How does a small protein grip a surface where oily and charged groups sit side by side? This site on a cyanobacterial MPN domain-containing protein mixes aromatic rings, methionine, leucine and proline with arginine, lysine and glutamate. A binder has to cover the nonpolar groups without stripping water from charges it cannot pair.

The target sequence is: MIIISYQHLQIIYNHGESAYPEECCGLLLGYIQEGKKTVVEVIPTKNAWQGEAENFSGKSTDKAQGTPESQRRRYAIAPQTMLQVQKQAREKSLEIIGIFHSHPDYPSIPSEFDRLYAWQGYSYVITSIHQGKRWDIHSWVLDDNQQFQEEIIENSL

The starting design, an 80-residue minibinder, is: MDDDIERYRVRVRFDDEVFEFELERDAAGNLRLYALNASAASRDARAIKFAVKQVFRMAEERGALDSFVSLAEITIRRIQ

The two are predicted to dock like this:
């Protein structure tokens, strides 16, 4: 299970609503005690899917293409941002315990793309943003068979 | 050989350390990272591995994996 305060949930919802109709994303910092995750800090991040992809130093420039629909159902946290946040977490004696992102106009259920690139052990908190407004929120973790299972979100005061 | 697995050498510079991995991609698209040095086997490696997967995913979507990828202190080089 993962413990998320009402204040932290509001940060997640606001970021998702502000990014609509694009996917938002961000990081969850906290600690794990006896298998229970506690969110201490929510870090909204820029969705770097389009911008970061343009900064590749690879050689195959003619191959860098995607469809508009597949691009709108994608999120990425810039690798530099991931590493900077990891350094900040270490300085605060916290861990990155999860990732959040939004699904604009579709359910808060992980896609096959989400599963293929997920990391075992992280919570994946997904909020559905329906017509620009928060709809619901669910948390997911990979099991030993690389399949997402729903994780209970417990609110804290 | 007969092996359908793609293999890559990965190097990450983070906080004055160098993390080295071998990355395998199987026919189903699953990614596995294997630590090649003590830093890569450390507790910090989880976030590093996730960042590597992000670079790999972005490069794969752009068709940029067939030689050398360098982004954000992360390098990925195909070896098989």
């Amino acid at each position: 299970m993962i413990i998320i305060s009402y204040q932290h949930l509001q940060i997640i919802y606001n970021h998702g609503e502000s990014a609509y109709p694009e996917e938002c994303c961000g990081l969850l910092l906290g600690y794990i005690q006896e298998g229970k995750k506690t969110v201490v800090e929510v870090i909204p991040t820029k969705n770097a899917w389009q911008g970061e992809a343009e900064n590749f130093s690879g050689k195959s420039t003619d191959k860098a293409q995607g469809t508009p629909e597949s691009q709108r159902r994608r999120y990425a946290i810039a690798p530099q941002t991931m590493l900077q946040v990891q350094k900040q977490a270490r300085e605060k004696s916290l861990e990155i315990i999860g990732i959040f992102h939004s699904h604009p106009d579709y359910p808060s259920i992980p896609s096959e793309f989400d599963r293929l690139y997920a990391w075992q052990g992280y919570s994946y908190v997904i909020t559905s943003i329906h017509q620009g407004k928060r709809w619901d929120i669910h948390s997911w973790v990979l099991d030993d068979n690389q399949q997402f299972q729903e994780e209970i979100i417990e609110n804290s005061l | 050989m007969d092996d359908d697995i793609e293999r890559y050498r990965v190097r990450v510079r983070f906080d004055d350390e160098v993390f080295e991995f071998e990355l395998e991609r199987d026919a189903a698209g699953n990614l596995r990272l294997y630590a090649l040095n003590a830093s890569a086997a450390s507790r910090d490696a989880r976030a590093i591995k996730f960042a590597v997967k992000q670079v790999f995913r972005m490069a794969e979507e752009r068709g940029a994996l067939d030689s050398f990828v360098s982004l954000a202190e992360i390098t990925i080089r195909r070896i098989q």

Every structure and every effect on binding described here comes from computation rather than measurement. Each variant is compared with the parent, meaning the best design so far, and its replacements are kept only if it improves on that parent.

What do E61D and R62E do at the end of the binder's helix? Glu61 rests on the target's Trp49, while Arg62 hydrogen-bonds to that residue's backbone and touches target Ala53 and Phe56. Affinity is expected to stay about the same. Asp61 forms a salt bridge with target Arg74, and Glu62 keeps the packing but loses the hydrogen bond, so gains and losses may cancel.

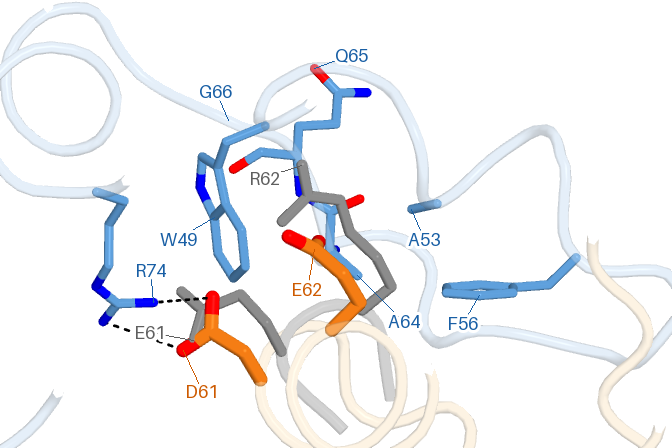
R62E and E61D near target Trp49, Phe56 and Arg74, with old side chains gray, new ones orange and target residues blue. Each close-up shows one of several predicted models, with close polar atoms joined by dashes; the discussion ignores those that don't recur across predictions.

Can the binder swap nonpolar shapes through F50I, A59V and V69I? Its helical Phe50 sits among target Met82, Ile99, Trp119 and Tyr122, while its Ala59 and Val69 touch target Phe56. The combination is expected to reduce affinity. No reliable binding arrangement emerges. Isoleucine may fill the ring's space poorly, though crowding at Phe56 could also contribute.

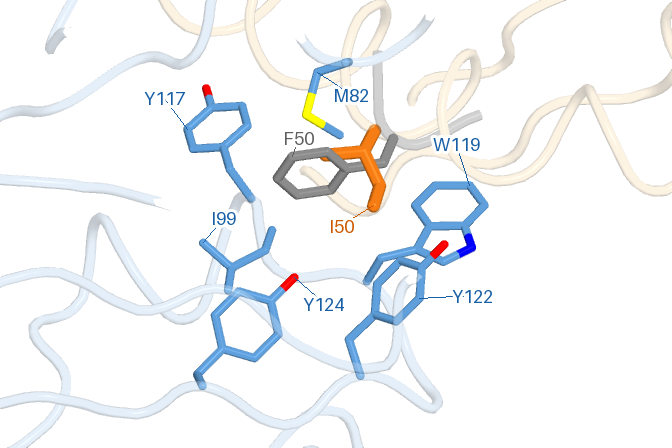
F50I among target Met82, Ile99, Trp119 and Tyr122.

Do two lysines, R43K and G63K, make a difference? The binder's Arg43 only grazes target Glu95, and its loop residue Gly63 has no lasting partner. Predicted affinity is essentially unchanged. Neither lysine settles against the target, which probably explains the indifference.

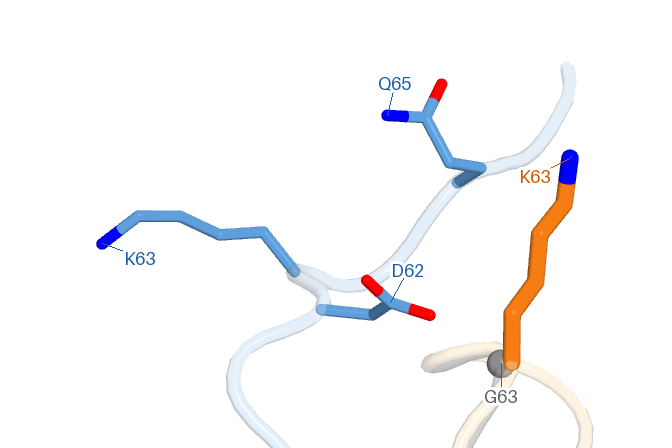
G63K with target Asp62, Lys63 and Gln65.

What about F14I, A47S and A51G together? Phe14, on the binder's first strand, lies against target Leu83, Gln86 and Lys87, while the helical Ala47 and Ala51 touch target Gln86 and Pro79, respectively. This variant is expected to reduce affinity, and its position on the target becomes uncertain. Lost nonpolar surface and a helix loosened by glycine are both plausible causes.

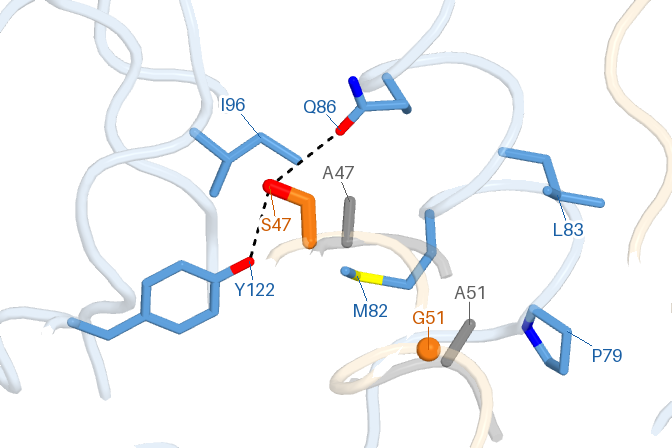
A47S and A51G beside target Pro79, Met82, Leu83 and Gln86.

How does the helix respond to D44Y and M58A? Its Asp44 hydrogen-bonds to target Gln86 and pairs with target Arg90, and its Met58 contacts target Trp49, Glu52 and Phe56. Reduced affinity is expected. There is no dependable complex to inspect, but tyrosine lacks aspartate's charge and alanine lacks methionine's reach, so either could be responsible.

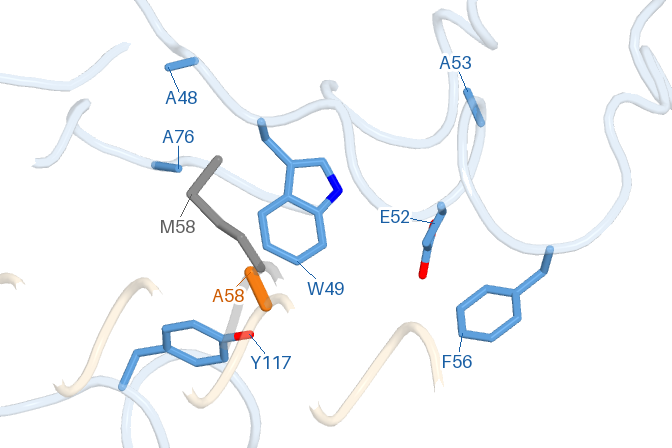
M58A near target Trp49, Glu52 and Phe56.

What happens when S67P and S70G reshape a binder loop? Ser67 brushes target Lys59, and the backbone of Ser70 hydrogen-bonds to target Ser57. The pair is expected to enhance affinity, and this variant becomes the parent. Neither new residue holds a target contact, but binder Gln54 now packs against target Ala76 and Tyr117, while binder Ala72 leaves target Pro79. Proline restricts a backbone and glycine frees it, so the loop may let the helix seat differently.

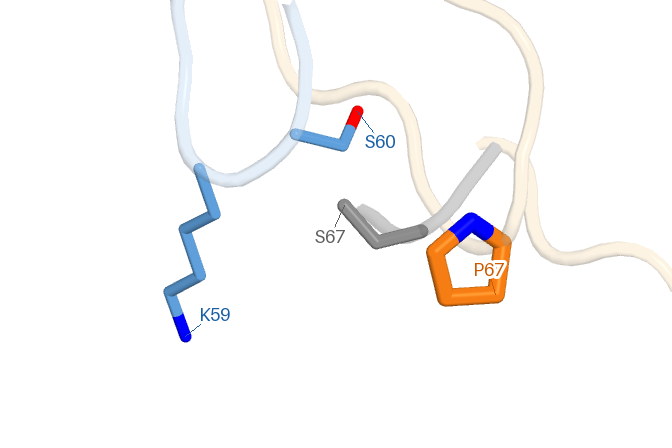
S67P beside target Lys59 and Ser60.

Is there room for R43Y, D44F, F50Y and L71V? In the parent, Arg43 has no steady partner, Asp44 pairs with target Arg90, Phe50 meets target Met82, Ile99 and Tyr122, and Leu71 touches target Phe56 and Pro79. These replacements are expected to reduce affinity sharply, and no convincing complex forms. Removing a salt bridge and pushing a hydroxyl into a nonpolar pocket are likely costs, though the four effects cannot be separated.

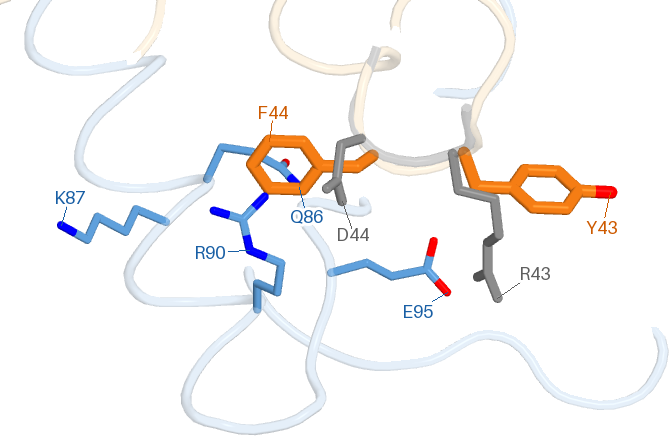
R43Y and D44F, laid onto the parent's pose, near target Gln86, Arg90 and Glu95.

What comes of rearranging charge with N30R, K53Q and Q54E? The binder's strand residue Asn30 skims target Arg115 and Gln146. On its helix, Lys53 hydrogen-bonds to the target backbone at Leu116 and Ala118, and Gln54 does so at Ile77. Enhanced affinity is expected, so all three carry forward.

The binder shifts. Its Gln53 bonds to the backbone of target Tyr117, Glu54 rests on target Pro79, and Arg30 stays peripheral. Binder Glu17 gains a salt bridge to target Arg90, while Phe50 and Ala51 reach target Ile77 and Leu83, respectively. Some other contacts disappear, but the new seating as a whole may supply the benefit.

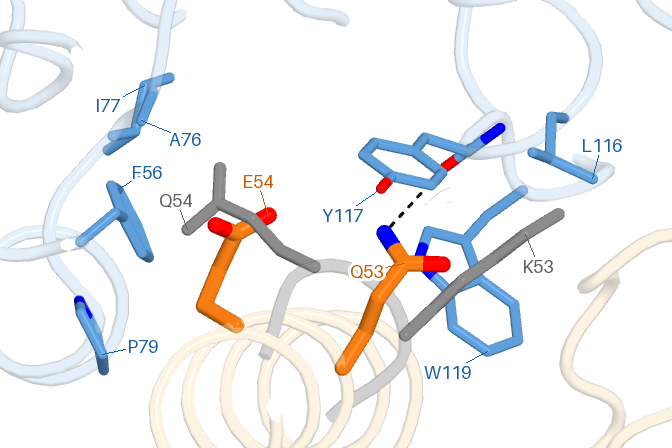
K53Q and Q54E among target Ile77, Pro79, Tyr117 and Trp119.

How do R25Q and A51S fare? The binder's Arg25 makes no regular contact, whereas its Ala51 nestles against target Pro79 and Leu83. The variant is expected to reduce affinity. Ser51 keeps both neighbors and hydrogen-bonds to the Pro79 backbone, but binder Asp44 loses its bond to target Gln86. A new hydrogen bond may not repay the cost of taking a hydroxyl out of water.

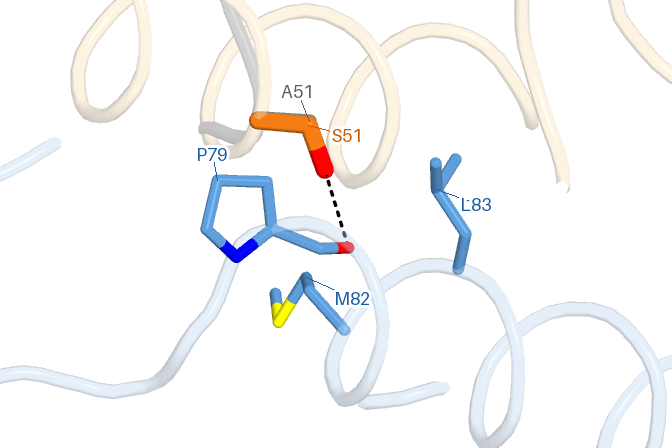
A51S against target Pro79, Met82 and Leu83.

And if A51S comes with E60A instead? Ala51 again starts against target Pro79 and Leu83, and the binder's helical Glu60 has no stable partner. A large reduction in affinity is expected, with no well-defined placement on the target. Two setbacks sharing Ser51 suggest that this spot prefers a nonpolar group, although the contacts do not explain why this one is larger.

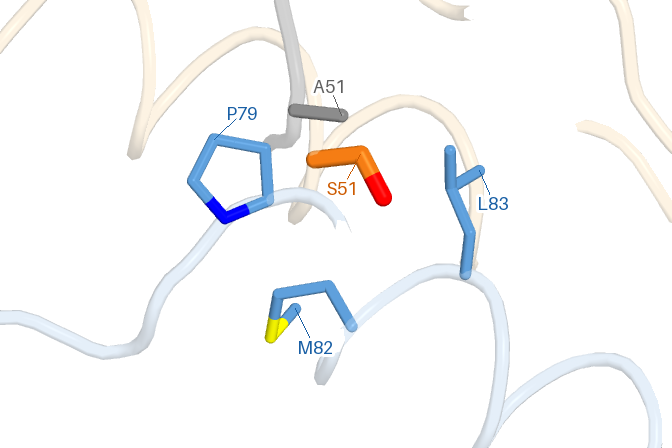
A51S in this pairing, with target Pro79, Met82 and Leu83.

What follows from F14R and R62G? Binder Phe14 covers target Leu83, Gln86 and Lys87, while Arg62 has no persistent contact in this parent. The pair is expected to reduce affinity greatly. The complex is too uncertain to read, but arginine would bring positive charge close to target Lys87 and Arg90, and glycine could fray the helix end.

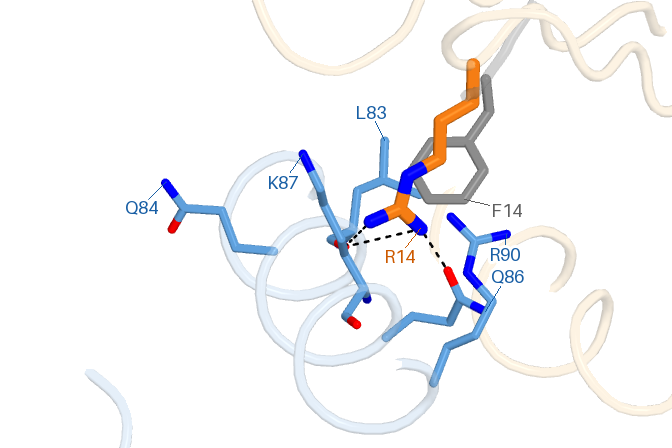
F14R facing target Leu83, Gln86, Lys87 and Arg90.

Can leucines stand in for two helical charges, through R57L and E60L? Binder Arg57 leans on target Tyr117, and Glu60 remains unengaged. The replacements are expected to enhance affinity, and both join the parent. Leu57 contacts target Arg73 as well as Tyr117, while Leu60 finds no steady partner. The backbone of binder Gly29 also gains a hydrogen bond to Tyr117. Leucine plausibly preserves packing on the ring while removing a positive charge near Arg73.

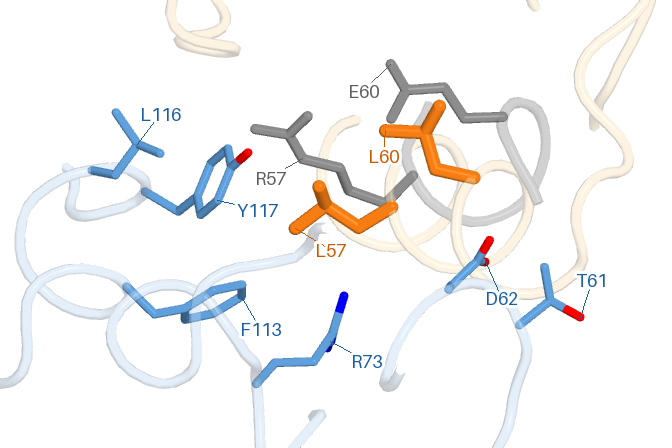
R57L and E60L with target Arg73, Leu116 and Tyr117.

What do D15Y, A47W and E61N bring? The binder's Asp15 and Glu61 form salt bridges with target Arg90 and Arg73, respectively, and its Ala47 fits against target Met82 and Gln86. Predicted affinity falls steeply. Tyr15 lies along target Lys87 and Arg90, Trp47 meets target Leu83 and Gln86, and Asn61 makes only glancing contacts. The binder moves, and both salt bridges vanish along with that of its Asp44. Tryptophan's bulk may be displacing the helix.

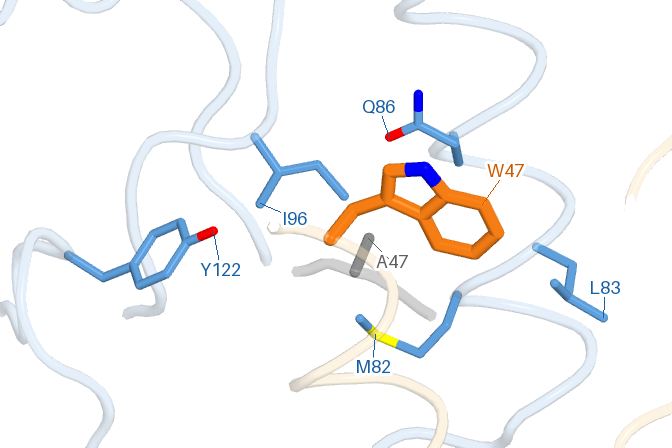
A47W amid target Met82, Leu83, Gln86 and Tyr122.

How does the interface take E54W and G63H? Binder Glu54 touches target Pro79 and, in this parent, pairs with target Arg73, while Gly63 has no regular contact. The variant is expected to reduce affinity markedly. Trp54 spreads over target Tyr75, Ala76 and Pro79, and His63 stays unengaged. The added packing apparently fails to offset the lost charge pair and disturbed contacts elsewhere.

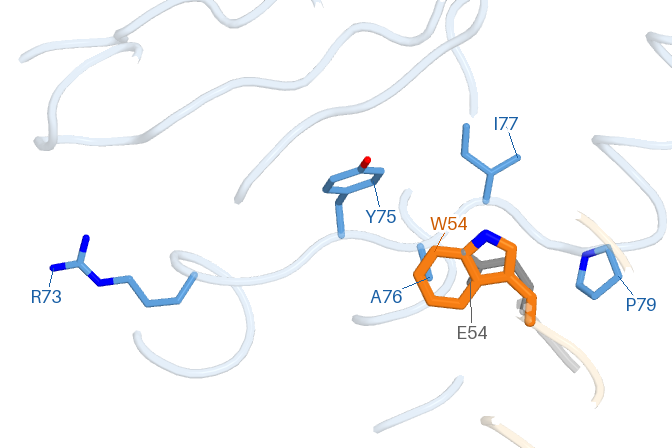
E54W near target Arg73, Tyr75, Ala76 and Pro79.

What is the effect of F14W, D15E, R43P and E61A? Binder Phe14 lies across target Leu83, Gln86, Lys87 and Arg90, while Asp15, Arg43 and Glu61 pair with target Arg90, Glu95 and Arg73, respectively. Together the replacements are expected to enhance affinity, making this the new parent.

Trp14 covers the same residues with a broader ring, Glu15 switches its salt bridge to target Lys87, and binder Asp44 regains its hydrogen bond to Gln86. Pro43 and Ala61 give up their predecessors' salt bridges. A better fit around Lys87 may outweigh those losses, though no single replacement can take the credit.

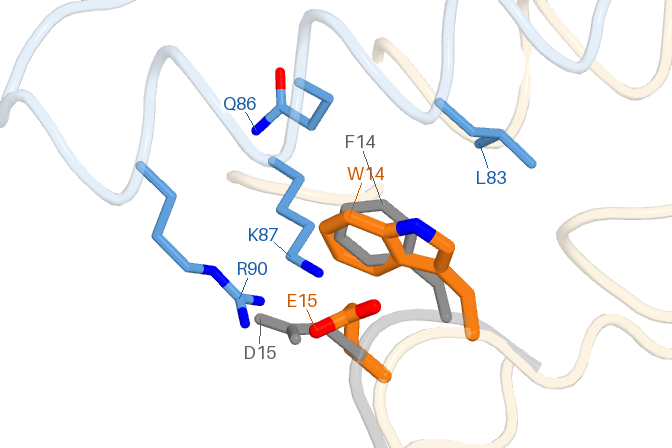
F14W and D15E against target Leu83, Gln86, Lys87 and Arg90.

What if two side chains are shortened, with E15D and E54N? Binder Glu15 pairs with target Lys87, and Glu54 sits on target Pro79. A steep reduction in affinity is expected. Asp15 returns to target Arg90, Asn54 bonds to the backbone of target Ile77, and the binder shifts, taking Ala47 off target Met82. Since earlier parents carry Asp15, suspicion falls more on position 54, without proof.

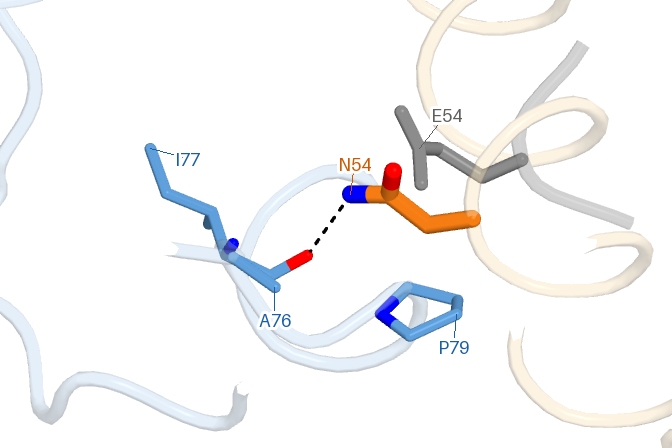
E54N beside target Ala76, Ile77 and Pro79.

Where do W14F, K49Q and E73G lead? The binder's Trp14 spans the target patch from Leu83 to Arg90, its Lys49 lies on target Trp119, and its strand residue Glu73 has no lasting contact. This set is expected to reduce affinity. Phe14 keeps the same neighbors, Gln49 hardly reaches Trp119, and Gly73 stays out of contact. Thinner coverage of the target could be the cause, as could a strand weakened by glycine.

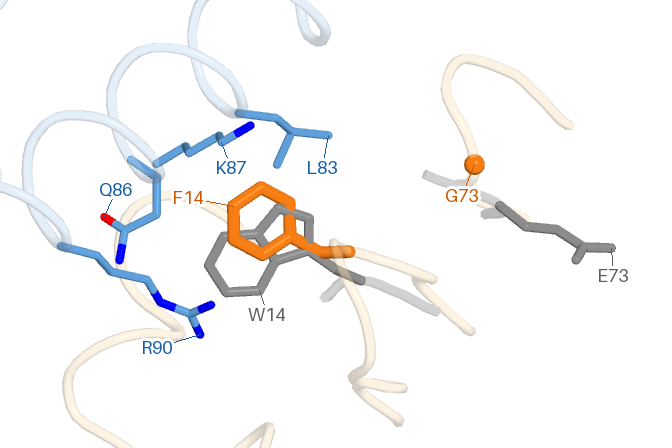
W14F and E73G with target Leu83, Gln86, Lys87 and Arg90.

Does moving bulk through M58A and A72V matter? Binder Met58 now touches target Pro79, and Ala72 just grazes target Leu83. Little change in affinity is expected, so the parent stays. Ala58 retains only faint contacts, while the binder shifts and its Val72 and Ile48 both meet Leu83. That packing may compensate for losses that include the salt bridge from binder Glu17 to target Arg90.

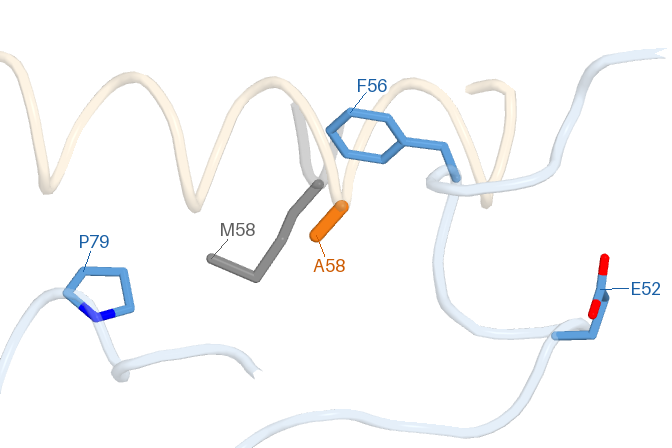
M58A near target Glu52, Phe56 and Pro79.

How do R30M, L33Y, Q53M and E54S work together? Binder Arg30 touches target Leu116 and Gln146, close to the like charge of target Arg115, and Leu33 skims target Trp119. Binder Gln53 bonds to the backbone of target Tyr117, and Glu54 rests on target Pro79. The variant is expected to reduce affinity substantially. Met30 largely lets go, Tyr33 settles on Trp119, and Met53 and Ser54 keep their packing partners. Losing Gln53's hydrogen bond or Glu54's charge may cost more than relieving the repulsion saves.

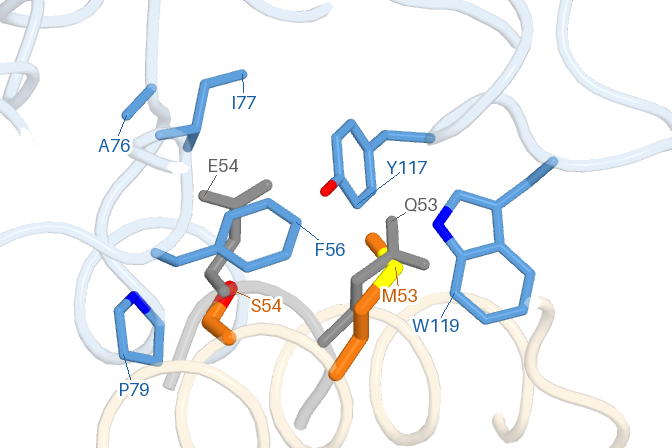
E54S and Q53M among target Pro79, Tyr117 and Trp119.

The best design overall carries F14W, D15E, N30R, R43P, K53Q, Q54E, R57L, E60L, E61A, S67P and S70G. Its interface is modelled with confidence, and these replacements are expected to enhance affinity greatly over the start.

Its sequence is: MDDDIERYRVRVRWEDEVFEFELERDAAGRLRLYALNASAASPDARAIKFAVQEVFLMALARGALDPFVGLAEITIRRIQ

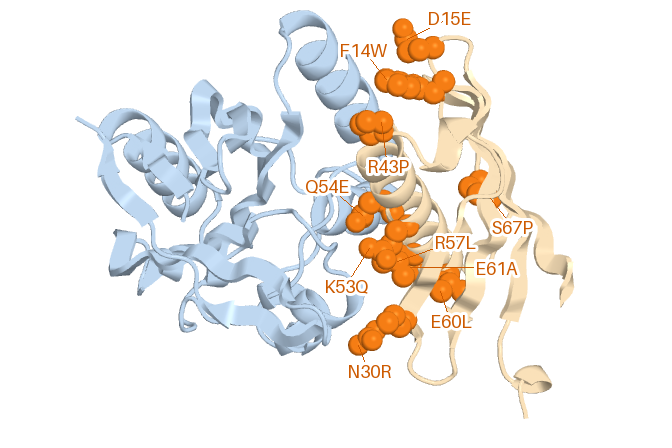
The final complex, with the target pale blue, the binder pale orange and side chains that differ from the start as orange spheres.

For this target, the predictions favor a binder helix with a closely fitting nonpolar center. Phe50 sits among target Ile77, Met82, Ile99 and Trp119, flanked by the small Ala47 and Ala51. Further along, they favor Gln53 to bond with the backbone of target Tyr117, Leu57 to pack against that residue, and glutamate at binder position 54, beside target Pro79. Every variant that replaces this glutamate has much lower predicted affinity, though always alongside other changes.

Around target Lys87 and Arg90, the predictions favor a broad aromatic ring at binder position 14 and acidic side chains at 15, 17 and 44. Binder positions 43, 58 and 61 appear more forgiving. They disfavor combinations that put a positive charge at 14, an aromatic ring at 44, great bulk at 47 or a hydroxyl at 51, or that alter Phe50. The preferred binder covers the nonpolar patch snugly and meets the neighboring positive charges with carboxylates.